A loop tyrosine, contacted by both antibody chains, was the most distinctive residue of the modelled site on adhesion G-protein coupled receptor G6 from Amphibalanus amphitrite. All structures and binding outcomes described here were computed, and none was measured in a laboratory.

Target sequence: MFRLTICLLVLGAALAKPAEKASDKSANHAAALKSEMLHSQKTAIEVGESRGLSDEPQPLPKPTTNSTDLRQMSYFVLNSGQYYFASTNYPNDDYPNYDYFSFVLDTASGYPMEIYCNPFDVESHPNCDYDWLQLDYTKYCGSGAFYYYGTPIVVEFSSDGSITRPGFYCRVTVP

Starting antibody Fv: VH: QVQLQESGPGLVKPSETLSLTCTVSGFSVSDDRWHWVRQAPGKGLEWLGVIYPSGQPNYNTPFTSRLTISVDTSKNQFSLKLSSVTAADTAVYYCARSEVFGFDHWGQGTLVTVSS VL: EIVLTQSPDFQSVTPKEKVTITCRASQSIRKALHWYQQKPDQSPKLLIKHADTLESGIPSRFSGSGSGTDFTLTINSLEAEDAATYYCQQAYTPSLTFGQGTKLEIK

Predicted structure:
């Protein structure tokens, strides 16, 4: 019986790497805004019901705003279940140039959720200065799969004026 | 039903590398997160690190320079290597599976003694 | 690092009595706390997940409560088989930590 070498390919595949550290201003800003949202009143949108009716992840609702201001971002409170979000046009086309979306994910239980982005393919740069997916204060670019854990999680995607890639699909698991 | 079993040498010399393997049955090692936890004799539990299906690890801070966790999907195993061991590394080592970081399945544990 | 401090470190208790063990976190971890039981020479066993949810197969005399920084494990009518060390564990950050443990002995 011939064994698959999938594990060796996964271990040898380029992983999407977080920027080892976002700029000090960007990281501090994200941390401060996350803390402010925990202490401020805002309109939350409850998503899903606790249960296991479907094994398939359900799409997150579309954000009502795509603001760079945390206080204006759509705020989703997720019940137990599986959800997903993806880059614009995924899987049919690359994400567009000059794209941006943002939202906040939180859990109804207060227990952290887990995000698994696979596939992930975004324009590479050592500091993710061009195109990037940001989860809280960590920017991701390049290719490969990764996990992220927390609650709440601030999600932002930004692309610049050139070079598009296939993008990403991110599963969100809420216990 | 998921089952985990640690294996490896029970005795390791100081300054050498402690190497353990966890064999997983009833579940694919490539489909979940896998942890190592240890317990020095008479002491509490200490989390060492995790390996994700993507190959991404996360190590407890004191161990980042000495610890490697890896996966072998062909054998349905994951492993631990801890370099430059001292007597302080003597412990029972557990492999475990987590459902989003709650450890719902544990191996039996294996005692590793670091001694000359 | 999130530090978990359990109280008491040790407790000798009479069968059939109610036992309470506490776990205090150094910062809010909301409900991201689990409880484990470890009997001598055995692997830890998950009892309570998410602060208050009983794991399948665990006797109903065990319960958990709390949120934020203060958490409690309760054994409502202690059985002799409950003699063990109990650990809390936070899962709020990816860098997991355990409390120091609470050893229960039966009189």
């Amino acid at each position: 019986m011939f064994r698959l070498t999938i594990c060796l390919l996964v271990l040898g595949a380029a992983l999407a790497k977080p920027a080892e550290k976002a700029s000090d201003k960007s990281a501090n800003h994200a941390a401060a805004l996350k803390s402010e949202m925990l202490h401020s009143q805002k309109t939350a949108i409850e998503v899903g019901e606790s249960r296991g009716l479907s094994d398939e992840p359900q799409p997150l609702p579309k954000p009502t705003t795509n603001s760079t201001d945390l206080r204006q971002m759509s705020y989703f409170v997720l019940n137990s279940g599986q959800y997903y979000f993806a880059s614009t046009n995924y899987p049919n086309d690359d994400y567009p140039n000059y794209d941006y979306f943002s939202f906040v994910l939180d859990t109804a239980s207060g227990y952290p959720m887990e995000i698994y982005c696979n596939p992930f393919d975004v324009e590479s740069h050592p500091n993710c200065d061009y195109d990037w997916l940001q989860l809280d204060y960590t920017k991701y670019c390049g290719s490969g799969a990764f996990y992220y854990y927390g609650t709440p999680i601030v999600v932002e995607f930004s692309s610049d004026g050139s070079i598009t890639r296939p993008g990403f699909y991110c599963r969100v698991t809420v216990p | 039903q998921v089952q985990l079993q640690e294996s490896g040498p029970g005795l390791v010399k100081p300054s050498e590398t402690l190497s353990l393997t966890c064999t997983v049955s009833g579940f694919s090692v490539s489909d979940d997160r896998w942890h190592w936890v240890r317990q020095a004799p008479g002491k509490g539990l200490e989390w060492l690190g995790v390996i994700y299906p993507s190959g991404q690890p996360n190590y407890n801070t004191p161990f980042t320079s000495r610890l490697t966790i890896s996966v072998d999907t062909s054998k349905n195993q994951f492993s631990l290597k801890l370099s430059s061991v001292t007597a302080a590394d003597t412990a029972v080592y557990y492999c475990a599976r987590s459902e989003v970081f709650g450890f719902d399945h544990w191996g039996q544990g294996t005692l590793v003694t670091v001694s000359s | 690092e999130i530090v978990l401090t359990q109280s008491p470190d040790f407790q000798s208790v009479t069968p059939k009595e109610k036992v309470t063990i506490t776990c205090r976190a150094s910062q809010s971890i909301r409900k991201a706390l689990h409880w484990y039981q470890q009997k001598p020479d055995q692997s830890p066993k998950l009892l309570i997940k998410h602060a208050d949810t009983l794991e399948s197969g665990i006797p109903s005399r065990f319960s958990g409560s709390g949120s934020g920084t203060d958490f409690t494990l309760t054994i409502n009518s202690l059985e002799a088989e409950d003699a063990a060390t109990y650990y809390c564990q936070q899962a709020y950050t990816p860098s997991l930590t355990f409390g120091q443990g609470t050893k229960l002995e039966i009189k």

Binder residues are marked heavy or light and numbered sequentially along each chain, without an antibody numbering scheme. At the start, that tyrosine, target Y111, lay against heavy V100 and light A32, H34, H50 and A91. Target Y147 and Y149 offered further aromatic surface, and target D106 and E114 each formed a salt bridge with the binder.

## Round 1: heavy R33K

Heavy R33K changed a CDR-H1 arginine that lay against target E114 and formed a salt bridge with it. The mutation left the predicted hold on the target looser than at the start. No reliable pose emerged. Lysine kept the charge, so the reach or forked hydrogen-bonding group of arginine probably mattered.

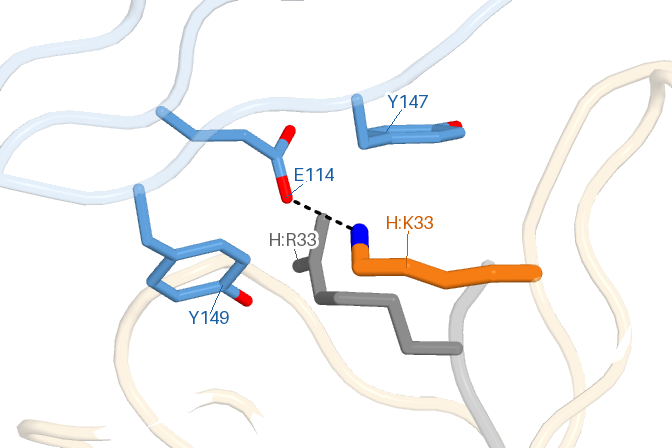
Heavy R33K is shown with the old side chain in gray, the new one in orange, and target E114, Y147 and Y149 in blue. The close-ups each come from a single predicted structure, whose polar contacts are dashed; some don't hold up in repeat predictions, and the text doesn't count them.

## Round 2: heavy P53G/V100F

Heavy P53G/V100F replaced a CDR-H2 proline resting on target Y147 and a CDR-H3 valine that touched target Y111 and Y149, its backbone hydrogen-bonding to Y111. The variant was predicted to bind better and became the working design.

The pose shifted. Heavy G53 made no lasting contact, while heavy F100 met target E114, Y149, T173 and P175 and directed its backbone hydrogen bond to Y149. Light D52 gained a hydrogen bond to target Y111, and heavy Q56 lost one to the target Y147 backbone. The broader reach of the ring may have helped, but neither mutation was tested alone.

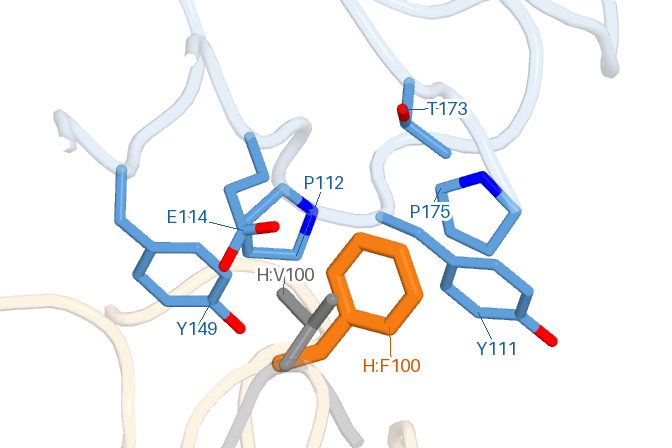
Heavy V100F is shown with target Y111, E114, Y149, T173 and P175.

## Round 3: heavy S54V

Heavy S54V altered a CDR-H2 serine that only grazed target A145. With this mutation, the modelled complex appeared far less stable than that of the working design. The binder could not be placed with confidence. So slight a contact did not explain the loss, although the loop may have needed a small residue.

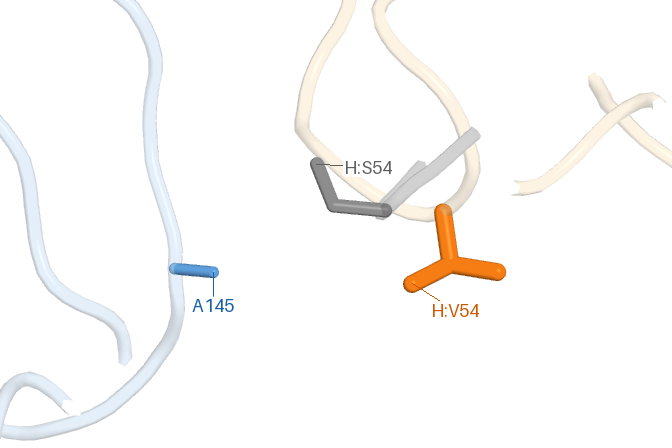
Heavy S54V is overlaid on the earlier design's pose, beside target A145.

## Round 4: light D52W

Light D52W replaced the CDR-L2 aspartate that hydrogen-bonded to target Y111. Predicted binding strength grew, and the mutation was carried forward.

Light W52 itself had no consistent target contact, but the pose moved again. Heavy Q56 regained its bond to the target Y147 backbone and leaned on that residue. Heavy F100 left target E114 and Y149, and its backbone bonded to Y111. The benefit was therefore probably indirect, arising from how the binder sat.

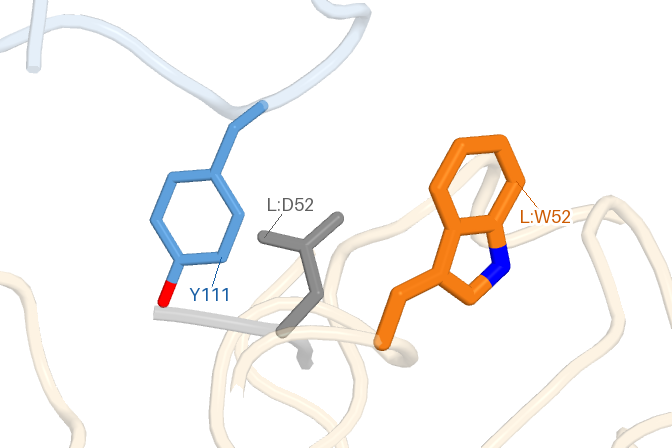
Light D52W is shown with target Y111.

## Round 5: heavy S54E

Heavy S54E put a negative charge in place of the serine, which now brushed target Y147. It left the computed hold far looser than that of the working design, with no dependable pose. Since hydrophobic valine and charged glutamate both fared badly, added bulk or loss of the serine hydroxyl was a likelier cause than charge alone.

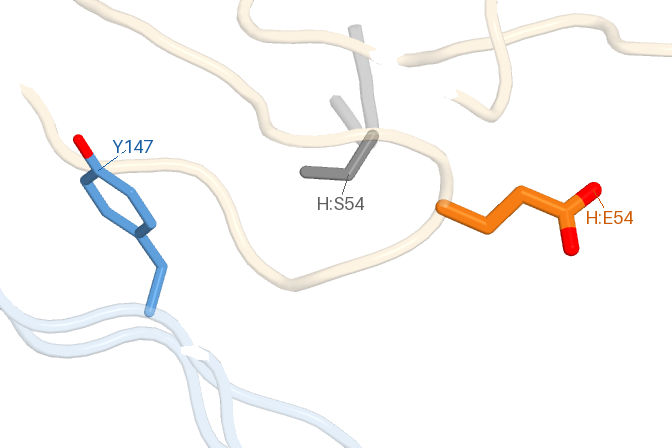
Heavy S54E is shown with target Y147.

## Round 6: heavy S54I/light R30K

Heavy S54I/light R30K changed the same serine and a CDR-L1 arginine that formed a salt bridge with target D106 and touched G110. The variant was predicted to bind far worse and was dropped. Its placement was uncertain. The loss matched the earlier results at heavy position 54, so the share due to lysine could not be judged.

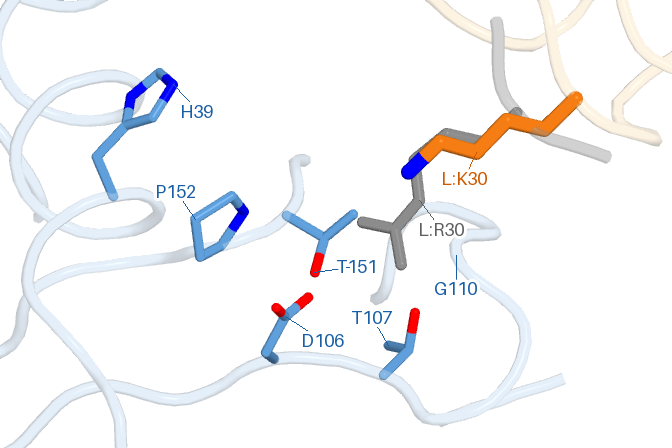
Light R30K is shown with target D106, T107, G110 and T151.

## Round 7: heavy Y52F/light Y92N

Heavy Y52F/light Y92N replaced two tyrosines. Heavy Y52 in CDR-H2 had hydrogen-bonded to target E114 and rested on Y147, while light Y92 in CDR-L3 had bonded to the target T151 backbone. Carrying both mutations, the modelled complex appeared far less stable than that of the working design. No trustworthy pose was obtained. Loss of the heavy-chain hydroxyl, the light-chain ring or both could have been responsible.

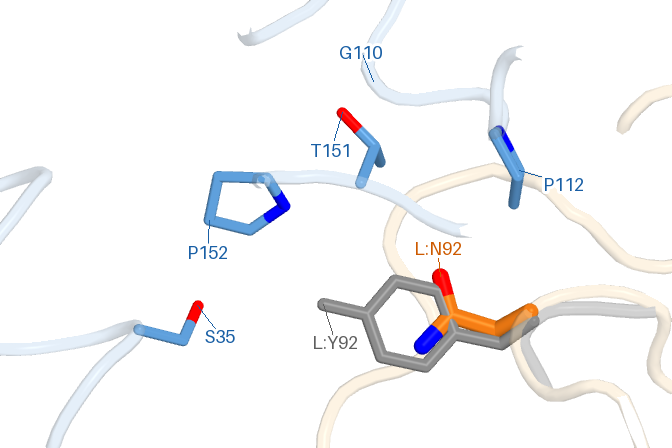
Light Y92N is overlaid on the earlier design's pose, with target G110, P112, T151 and P152.

## Round 8: light A91S

Light A91S added a hydroxyl to a CDR-L3 alanine whose backbone hydrogen-bonded to target Y149. Predicted binding strength shrank relative to the working design.

Light S91 kept that bond and added one to target Y111. Heavy F101, however, traded target Y149 for Y111 and P175, and light Y92 replaced light A32 against target P112. The extra bond apparently did not repay the altered packing or the cost of burying a polar group.

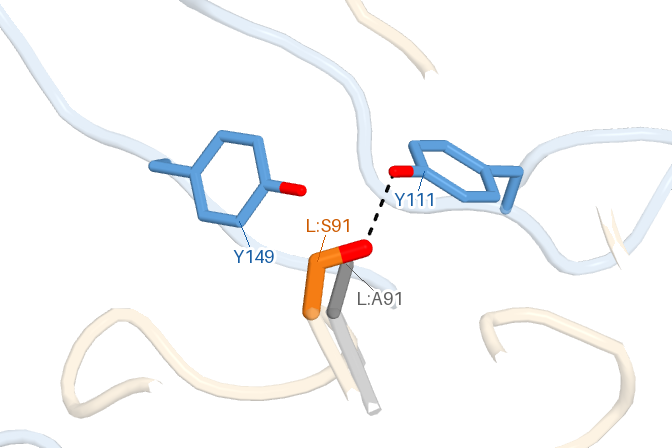
Light A91S is shown with target Y111 and Y149.

## Round 9: light A91Y

Light A91Y placed a large ring at the same position, next to target Y149. It left the expected hold far looser than that of the working design.

Light Y91 touched target P112 but lost the backbone bond to Y149. In a shifted pose, heavy F100 and light A32 came away from target Y111, although light K31 and H50 gained contacts with it. Together with the serine result, this suggested a snug space suited to a small nonpolar residue.

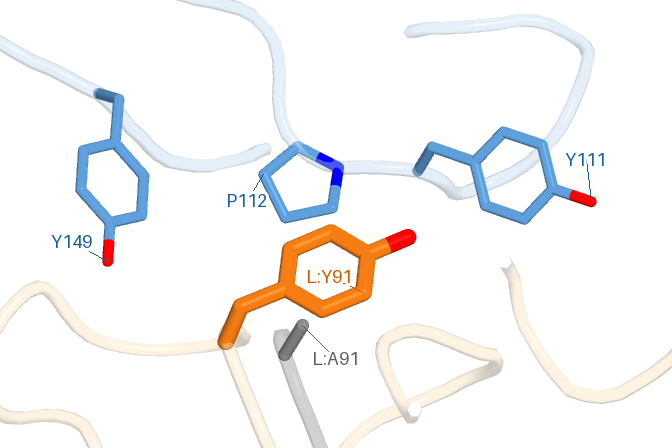
Light A91Y is shown with target Y111, P112 and Y149.

## Round 10: heavy Y52L/light T93P

Heavy Y52L/light T93P changed the tyrosine contacting target E114 and Y147, plus a CDR-L3 threonine that skimmed target Y149. The variant was dropped, with predicted binding far below that of the working design and no well-defined pose. Leucine lacked the ring and hydroxyl, and proline may have distorted its loop, but the effects could not be separated.

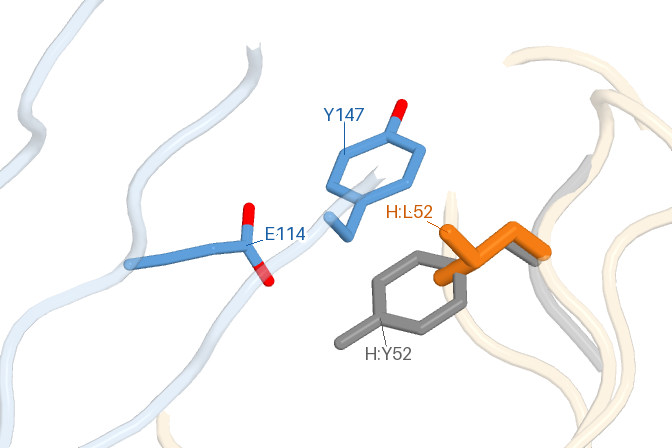
Heavy Y52L is overlaid on the earlier design's pose, with target E114 and Y147.

## Round 11: light A32K

Light A32K lengthened a CDR-L1 alanine that nestled against target Y111 and P112. With lysine there, the computed complex appeared far less stable than that of the working design. New contacts could not be assigned reliably. A long, charged side chain probably fitted poorly where a methyl group had met two rings.

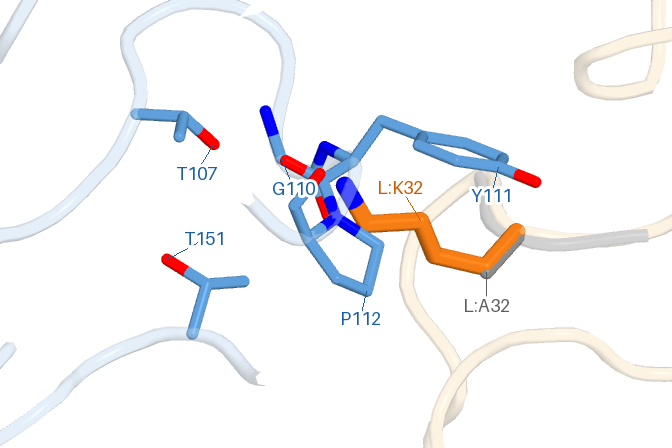
Light A32K is overlaid on the earlier design's pose, with target G110, Y111 and P112.

## Round 12: heavy F100D/light R30K

Heavy F100D/light R30K replaced the phenylalanine covering target Y111, T173 and P175 and the arginine paired with target D106. Predicted binding strength fell sharply from that of the working design, and no convincing pose was found. Aspartate plausibly removed nonpolar packing and brought a like charge near target E114, though the lysine may also have contributed.

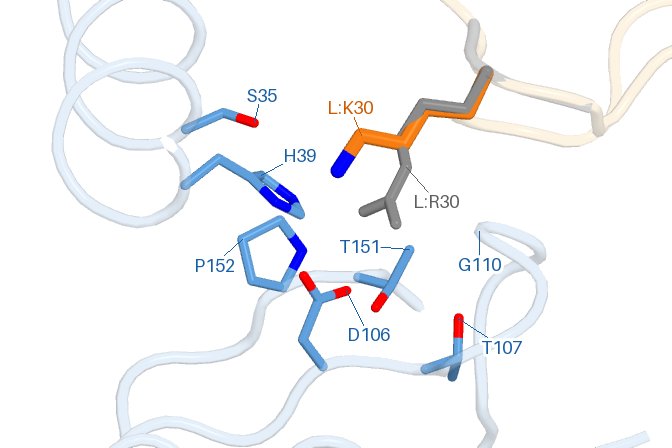
Light R30K is overlaid on the earlier design's pose, with target D106, T107, G110 and T151.

## Round 13: light Y92F

Light Y92F removed the hydroxyl from the tyrosine bonded to the target T151 backbone. It left the predicted hold about as it was, and the working design retained tyrosine. Light F92 made only glancing contact with target G110, P112, Y149 and T151, which implied that the hydrogen bond had added little.

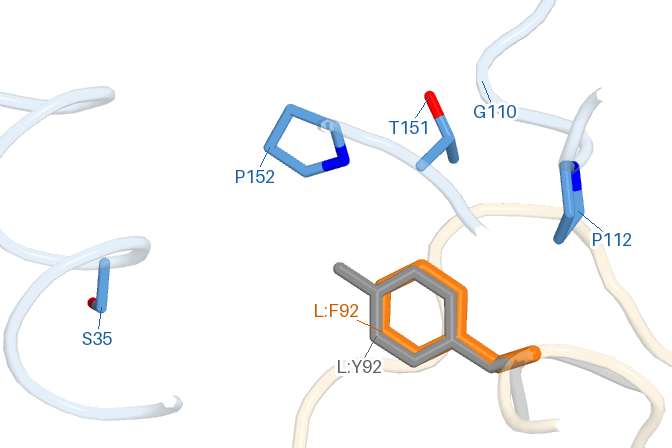
Light Y92F is shown with target G110, P112, T151 and P152.

## Round 14: light K31I

Light K31I exchanged a CDR-L1 lysine that lightly brushed target S109, G110 and Y111. The variant was predicted to bind better than the working design and was kept. Light I31 settled against target S109 and Y111, while heavy F100 added contacts with target M113 and E114. A compact hydrophobic side chain probably suited the tyrosine ring better than a flexible, charged one.

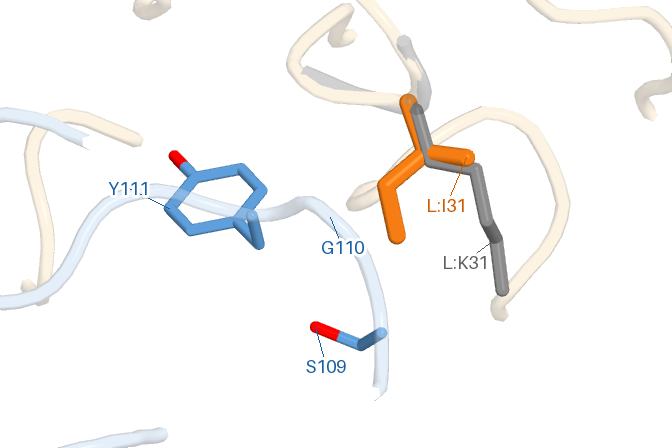
Light K31I is shown with target S109, G110 and Y111.

## What the predictions favored

The best design overall carried heavy P53G/V100F and light K31I/D52W. It was predicted to bind far better than the start, with a confidently modelled interface.

Final sequence: VH: QVQLQESGPGLVKPSETLSLTCTVSGFSVSDDRWHWVRQAPGKGLEWLGVIYGSGQPNYNTPFTSRLTISVDTSKNQFSLKLSSVTAADTAVYYCARSEFFGFDHWGQGTLVTVSS VL: EIVLTQSPDFQSVTPKEKVTITCRASQSIRIALHWYQQKPDQSPKLLIKHAWTLESGIPSRFSGSGSGTDFTLTINSLEAEDAATYYCQQAYTPSLTFGQGTKLEIK

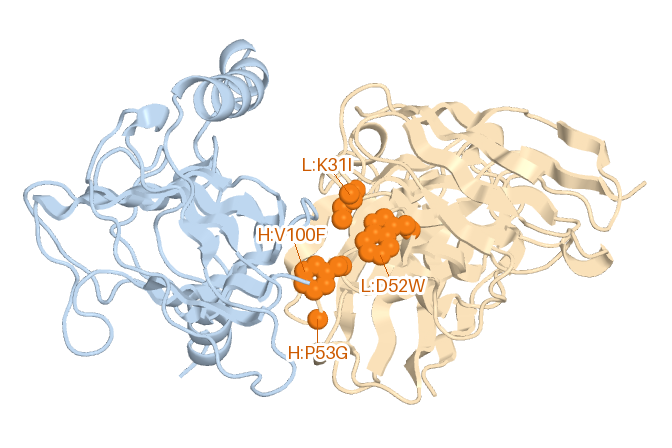
The whole final complex is shown with the target in pale blue, the binder in pale orange, and side chains differing from the start as orange spheres.

The predictions favored enclosing target Y111 with an aromatic heavy F100, a hydrophobic light I31, a small light A32, and light H34 and H50, with H34 supplying a hydrogen bond. Arginines at heavy 33 and light 30 paired with target E114 and D106, respectively, although only the former was tested alone. Heavy Y52 and Q56 held target Y147, while heavy F101, light P94 and the light A91 backbone held target Y149. Tryptophan at light 52 seemed to help indirectly, and light 92 accepted tyrosine or phenylalanine.

The predictions disfavored enlarging heavy S54, giving light A32 or A91 larger or more polar side chains, and substituting lysine for heavy R33. Replacing heavy Y52 or making heavy 100 acidic also looked best avoided, though that evidence came only from paired mutations.